Student: Which surface does this nanobody cover on its target, a DUF4177 domain-containing protein from an Anaerolineae bacterium?

Target sequence: MQRWEYRFIMCEFHEHWRPRWVDGEELSKWKDGPSMFEFSNQLGEKGWELISMHLVKNRYRMVFKRPKAA

Starting nanobody: EVQLVESGGGLVQAGGSLRLSCAASGFSISSSFAYWYRQAPGKEREWVAAIDLEGNINYADSVKGRFTISRDNSKNTVYLQMNSLKPEDTAVYYCNVFTFLRSGRAEGYWGQGTQVTVSS

The predicted pose of the binder on its target:
Amino acid sequence: MQRWEYRFIMCEFHEHWRPRWVDGEELSKWKDGPSMFEFSNQLGEKGWELISMHLVKNRYRMVFKRPKAA
Amino acid sequence: EVQLVESGGGLVQAGGSLRLSCAASGFSISSSFAYWYRQAPGKEREWVAAIDLEGNINYADSVKGRFTISRDNSKNTVYLQMNSLKPEDTAVYYCNVFTFLRSGRAEGYWGQGTQVTVSS
């Protein structure tokens, strides 16, 4: 059966929506980092698919999945 | 084909008002993130206002209380109402819209810009 790996991104607004936490770990200098859109496309280049995106308490919470090698 | 067309710019006296429009075609504005930017001569493009797909709004400090971003889904258009205009608001104003495709890829689009000139 196909297995999946997951990535959890939480974004906060600073002039753009930007990833601030990746899998629960805060990114240093996130305010100077890529936008949510740029980051999503970078993940896409590495095989990740966006499967949900929700705004909760002024933060976008995004879940990505990718096929896991057997 | 996706297009963004800004309109509503012009010459106005300080203290006046203008409403900019950003009309979208080729996708629904209700499922998108919309931004207004401006660029004055010799300056870097700067962010002005944003509205997300949930209707959550953010403004740059320099325009808070004077500018209002809004979205009219029935007309597939984003607006920037600019009140109490100042000479320092003189710039080309650009609409920038992002949407996520079914694949999860984000696509971003820019309009051609509309000139706003505020005379004293």

Tutor: It covers a largely hydrophobic face, including target Met36 and Phe37 on a helix and Phe13, Trp17, Leu50, Met53 and Tyr60 on strands. Target His16, Ser40 and Asn41 offer polar groups. Numbering runs sequentially along each chain. All structures and binding effects here are computed, not measured.

Student: What comes of mutating binder aspartate 52 to leucine and glycine 104 to leucine?

Tutor: The design ranks far worse, so the starting sequence remains the working design. Asp52 in CDR2 rests against target Tyr60 and hydrogen-bonds to it, while Gly104 in CDR3 grazes target Asn41 and Leu50. Leucine's side chain cannot make that bond, but the mutant has no reliable pose, and either mutation could be responsible.

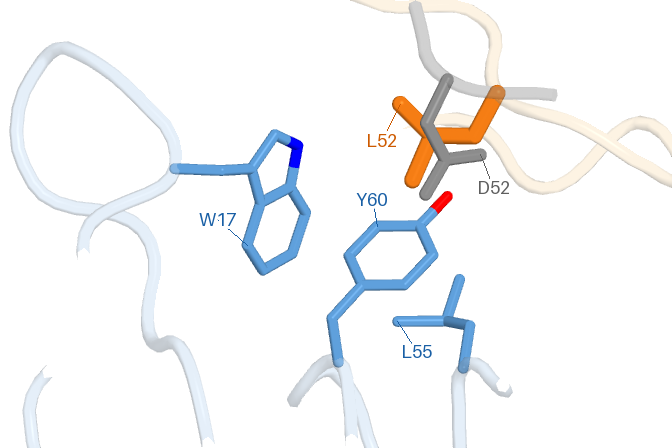
Aspartate 52 to leucine is shown with the old side chain gray, the new one orange, and target Trp17, Leu55 and Tyr60 blue. Throughout, dashed lines are the polar contacts of just the one model drawn; a bond that most other predictions lack is treated as absent in the text.

Student: And tyrosine 35 to leucine with alanine 106 to leucine?

Tutor: That pair ranks lower and is dropped. Tyr35 in CDR1 lies against target Phe13, His16 and Phe37, whereas Leu35 only brushes Trp17 and Phe37. In CDR3, position 106 keeps its backbone hydrogen bond to target Asn41 but loses Phe37. The pose shifts and framework contacts rearrange, suggesting a poorer fit overall.

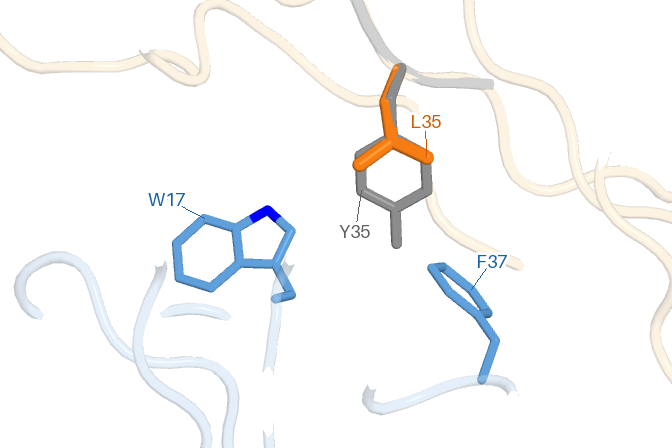
Tyrosine 35 to leucine appears near target Trp17 and Phe37, with the old binder laid onto the new pose.

Student: What about phenylalanine 98 to glycine?

Tutor: It is predicted to weaken binding, so Phe98 stays. This CDR3 ring leans on target Phe37, which glycine hardly reaches. Binder Phe100 gains contact with target Ser40, apparently too little to replace the aromatic packing.

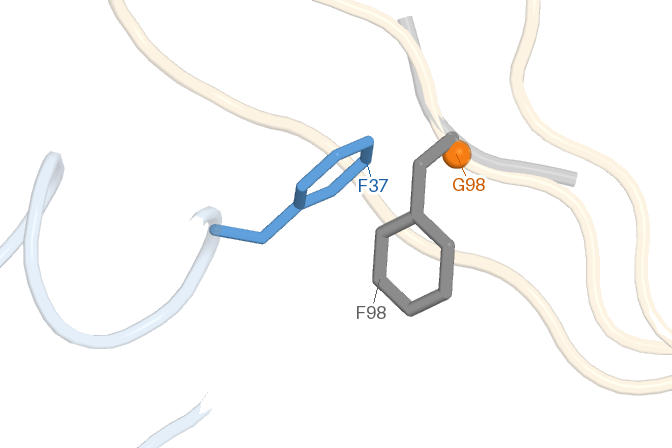
Phenylalanine 98 to glycine is shown beside target Phe37.

Student: How does aspartate 52 to leucine fare with phenylalanine 100 to leucine?

Tutor: The combination is far inferior by the score and is discarded. Phe100 in CDR3 nestles among target Phe37, Leu50, Met53 and Met62. Leucine might underfill that hydrophobic patch, but no trustworthy pose emerges, and losing Asp52 could explain the result by itself.

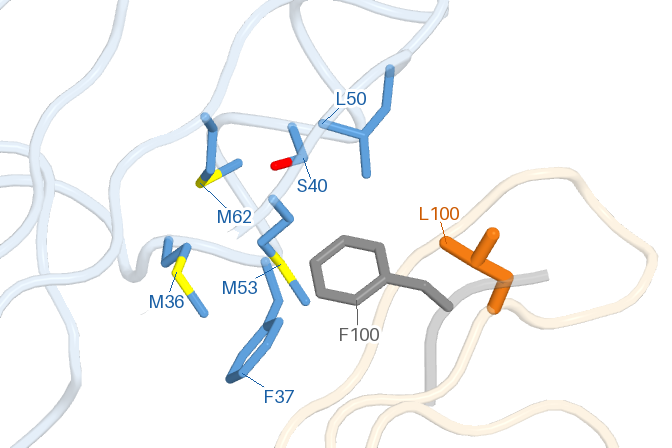
Phenylalanine 100 to leucine is drawn among target Phe37, Leu50, Met53 and Met62.

Student: What does binder asparagine 58 to histidine do?

Tutor: It ranks higher and enters the working design. In CDR2, Asn58 touches target Phe13, while His58 reaches both Phe13 and Trp17. A small flat ring probably suits these aromatic neighbors, even though binder Asn56 loosens its contact with target Leu55.

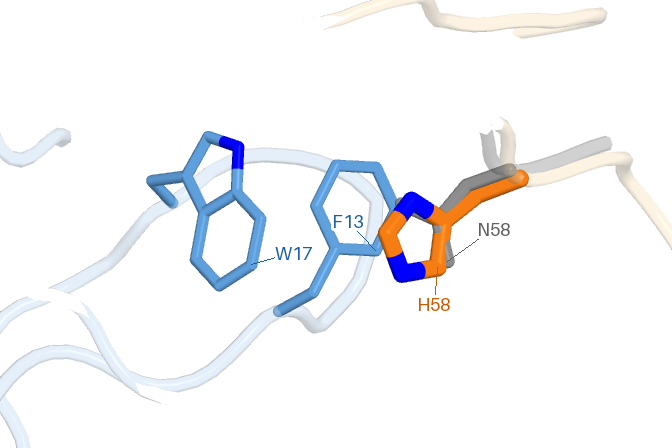
Asparagine 58 to histidine appears with target Phe13 and Trp17.

Student: And phenylalanine 98 to tyrosine plus arginine 105 to asparagine?

Tutor: The ranking is essentially unchanged, and neither is kept. Either ring at 98 contacts target His16 and Phe37. In CDR3, Arg105 touches target Asn41 and forms a salt bridge with Glu45, whereas Asn105 hydrogen-bonds to Asn41, possibly an even trade.

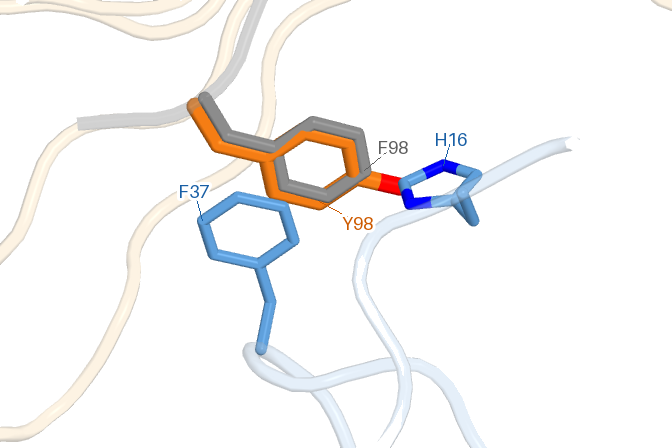
Phenylalanine 98 to tyrosine is shown with target His16 and Phe37.

Student: What about aspartate 52 to leucine alone?

Tutor: It is computed to be strongly unfavorable, so Asp52 stays. The mutant cannot be placed with confidence, and this time a single mutation is responsible. Losing the hydrogen bond to target Tyr60 is a likely reason.

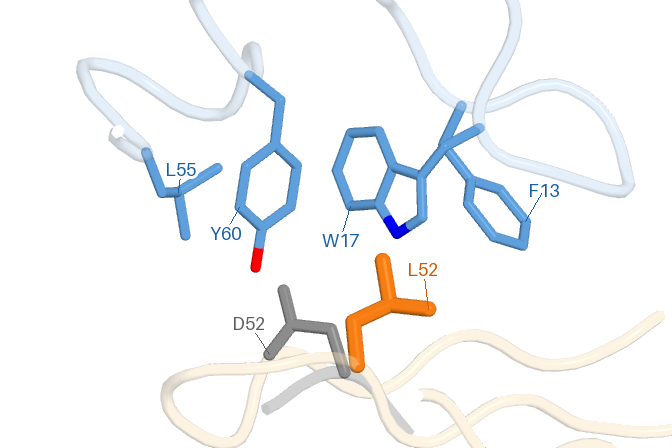
Aspartate 52 to leucine is laid onto the earlier pose, near target Phe13, Trp17, Leu55 and Tyr60.

Student: How does histidine 58 to tryptophan compare?

Tutor: It ranks far lower, and His58 is retained. Tryptophan keeps the contact with target Trp17 but gives up Phe13. Its double ring may be too bulky to sit against both.

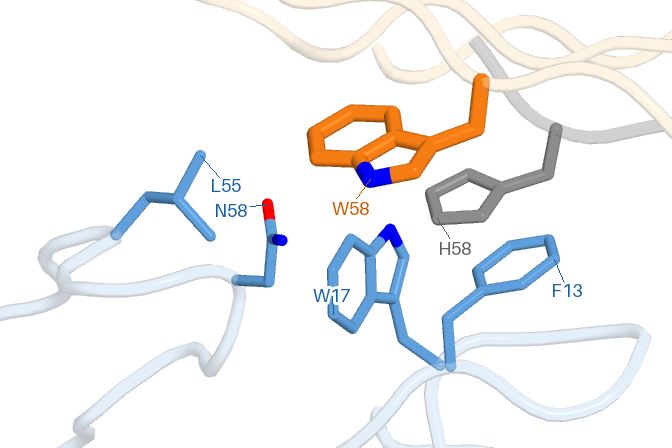
Histidine 58 to tryptophan is drawn with target Phe13, Trp17 and Leu55.

Student: And phenylalanine 100 to tyrosine?

Tutor: The two are about level by the score, so Phe100 remains. Tyrosine still meets target Phe37, Leu50 and Met53, loses Met62, and adds a hydrogen bond to Ser40. The patch seems to accept either ring, with no net gain from the hydroxyl.

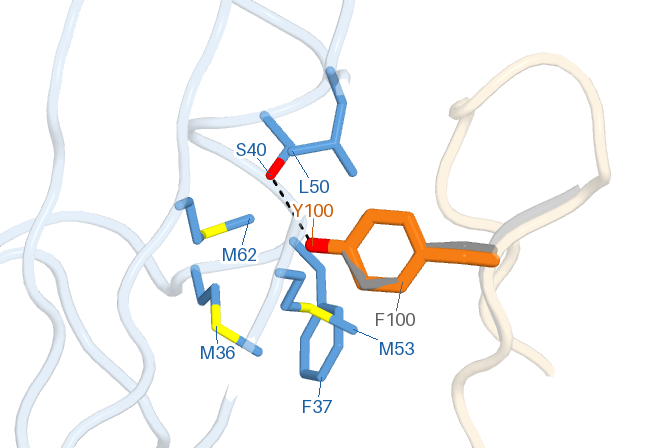
Phenylalanine 100 to tyrosine appears among target Phe37, Ser40, Leu50, Met53 and Met62.

Student: What happens with tyrosine 35 to glutamate and phenylalanine 100 to methionine?

Tutor: Together they are predicted to weaken binding greatly and are set aside. In the working design, Tyr35 hydrogen-bonds to target His16 while touching Phe13 and Phe37. Glutamate would bring charge to those rings, and methionine removes the ring beside target Met53. Either could hurt, but there is no dependable pose to inspect.

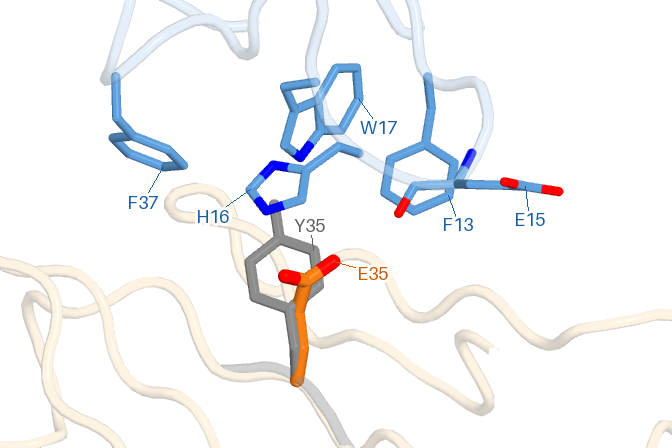
Tyrosine 35 to glutamate is laid onto the earlier pose, beside target Phe13, His16 and Phe37.

Student: And tyrosine 35 to tryptophan?

Tutor: This design ranks far worse, leaving Tyr35 in place. The nanobody adopts a different pose, with Trp35 against target Met36, Phe37, Met53 and Tyr60, and hydrogen-bonded to Tyr60. It no longer meets target Phe13 or His16, so the larger ring may not fit the original site.

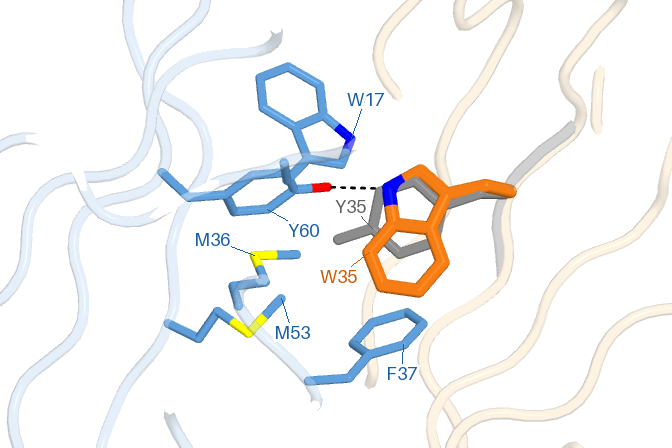
Tyrosine 35 to tryptophan appears with target Met36, Phe37, Met53 and Tyr60, the old binder laid onto the new pose.

Student: What about serine 103 to glycine with glycine 108 to glutamate?

Tutor: The pair is computed to be favorable, and both join the working design. Neither CDR3 position has a steady target contact beforehand. Now Gly103 forms a backbone-to-backbone hydrogen bond with target Leu50, and the backbone of binder Gly104 bonds to target Ser40. Glycine's flexibility may let the loop settle closer. Glu108 finds no lasting partner, though its contribution cannot be excluded.

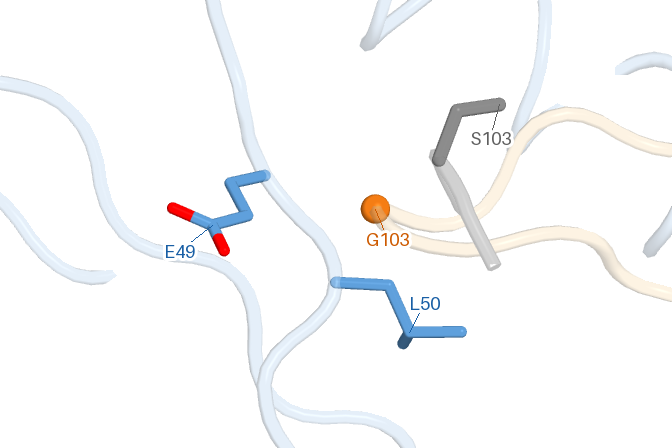
Serine 103 to glycine is shown beside target Glu49 and Leu50.

Student: How do phenylalanine 33 to aspartate and phenylalanine 100 to leucine fare?

Tutor: They rank far lower and are dropped. Phe33 in CDR1 sits amid target Trp17, Met36, Phe37, Met53 and Tyr60, where burying a charge should be costly. Phe100's ring also disappears from the adjoining patch, so the blame cannot be divided, and the mutant's placement is uncertain.

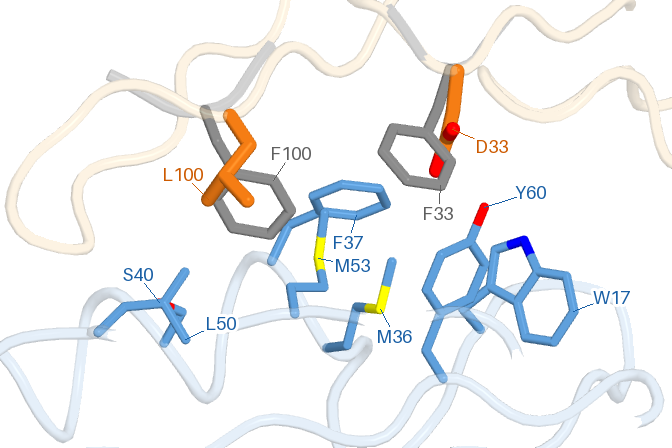
Phenylalanine 33 to aspartate and phenylalanine 100 to leucine are laid onto the earlier pose, near target Trp17, Met36, Phe37 and Met53.

Student: And leucine 53 to proline with asparagine 56 to serine?

Tutor: This design is superior by the score and becomes the working design. Both CDR2 positions only skim the target. Leu53 brushes target Met53 and Tyr60, and proline just Tyr60. Asn56 grazes target Leu55 and Asn58, and serine Trp17 and Leu55. These faint contacts do not explain the gain, though proline might stiffen the loop.

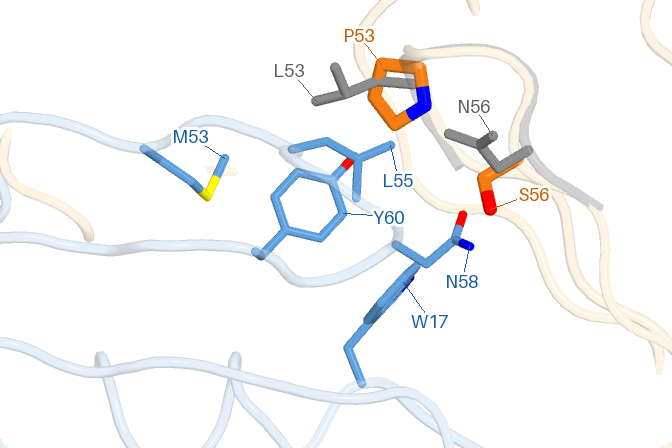
Leucine 53 to proline and asparagine 56 to serine appear with target Trp17, Met53, Leu55, Asn58 and Tyr60.

Student: What of phenylalanine 98 to tyrosine with glycine 104 to alanine?

Tutor: The design ranks worse and is not kept. Tyr98 preserves the contacts with target His16 and Phe37, but Ala104 lacks glycine's backbone bond to target Ser40, and binder Phe100 loses target Met36. Since Tyr98 also appears in a neutral pair, suspicion falls on alanine distorting the loop, though neither mutation is isolated.

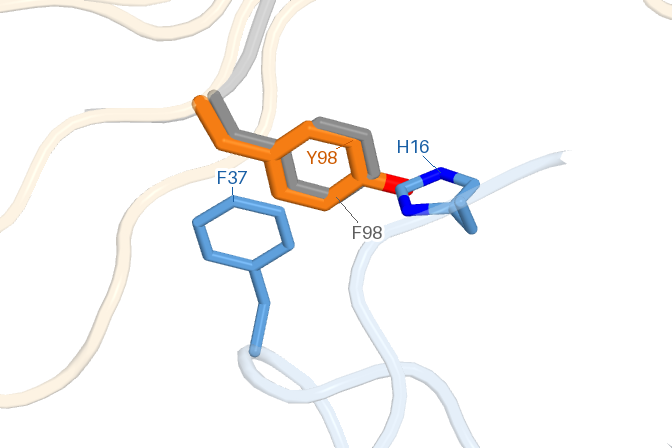
Phenylalanine 98 to tyrosine is drawn beside target His16 and Phe37.

Student: And phenylalanine 100 to methionine with alanine 106 to glutamate?

Tutor: They are computed to be highly unfavorable, so the working design stands. Phe100 and Ala106 both rest on target Phe37. Removing a ring and adding a charge there could each disturb the packing, but no credible pose is available to check.

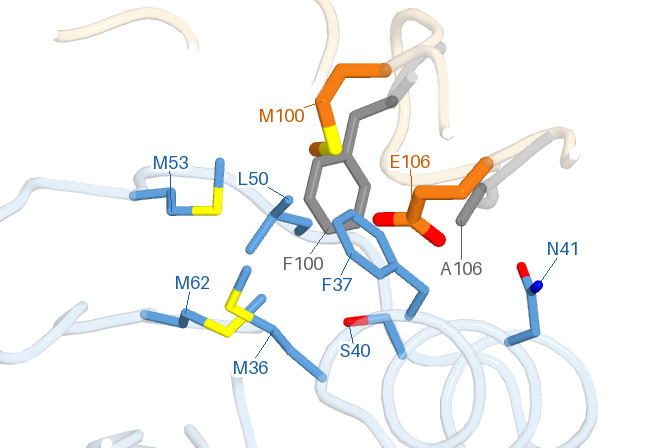
Phenylalanine 100 to methionine and alanine 106 to glutamate are shown with target Phe37, Asn41, Leu50 and Met53.

Student: Which design ranks best overall?

Tutor: The one carrying asparagine 58 to histidine, serine 103 to glycine, glycine 108 to glutamate, leucine 53 to proline and asparagine 56 to serine. It ranks far better than the start, and its interface is predicted with confidence.

Final sequence: EVQLVESGGGLVQAGGSLRLSCAASGFSISSSFAYWYRQAPGKEREWVAAIDPEGSIHYADSVKGRFTISRDNSKNTVYLQMNSLKPEDTAVYYCNVFTFLRGGRAEEYWGQGTQVTVSS

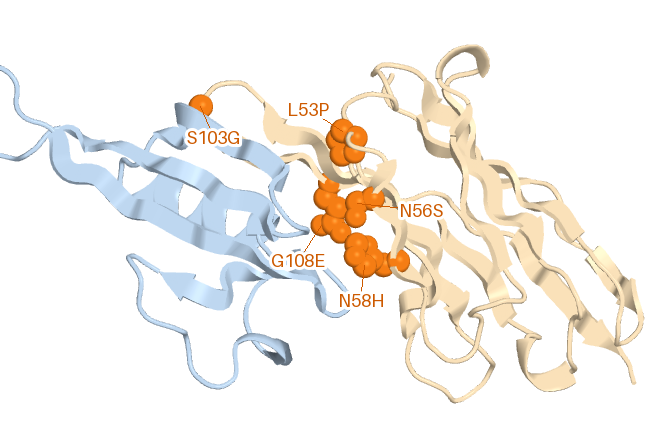
The whole complex shows the target in pale blue and the binder in pale orange, with side chains that differ from the start as orange spheres.

Student: So what does this target want from a binder?

Tutor: The predictions favor aromatic rings around target Phe37, supplied by binder Phe33, Tyr35, Phe98 and Phe100, with tyrosine tolerated at 100. They favor Asp52 hydrogen-bonding to target Tyr60, and a compact histidine at 58 against target Phe13 and Trp17. In CDR3, the small Gly103, Gly104 and Ala106 make backbone bonds to target Leu50, Ser40 and Asn41, respectively. Pro53 with Ser56, like Gly103 with Glu108, is supported only as a pair.

The predictions argue against leucine at 52, glycine at 98 and tryptophan at 35 or 58. Less certainly, because the mutations come in pairs, they discourage charges at 33, 35 or 106, larger residues at 104 and nonaromatic side chains at 100.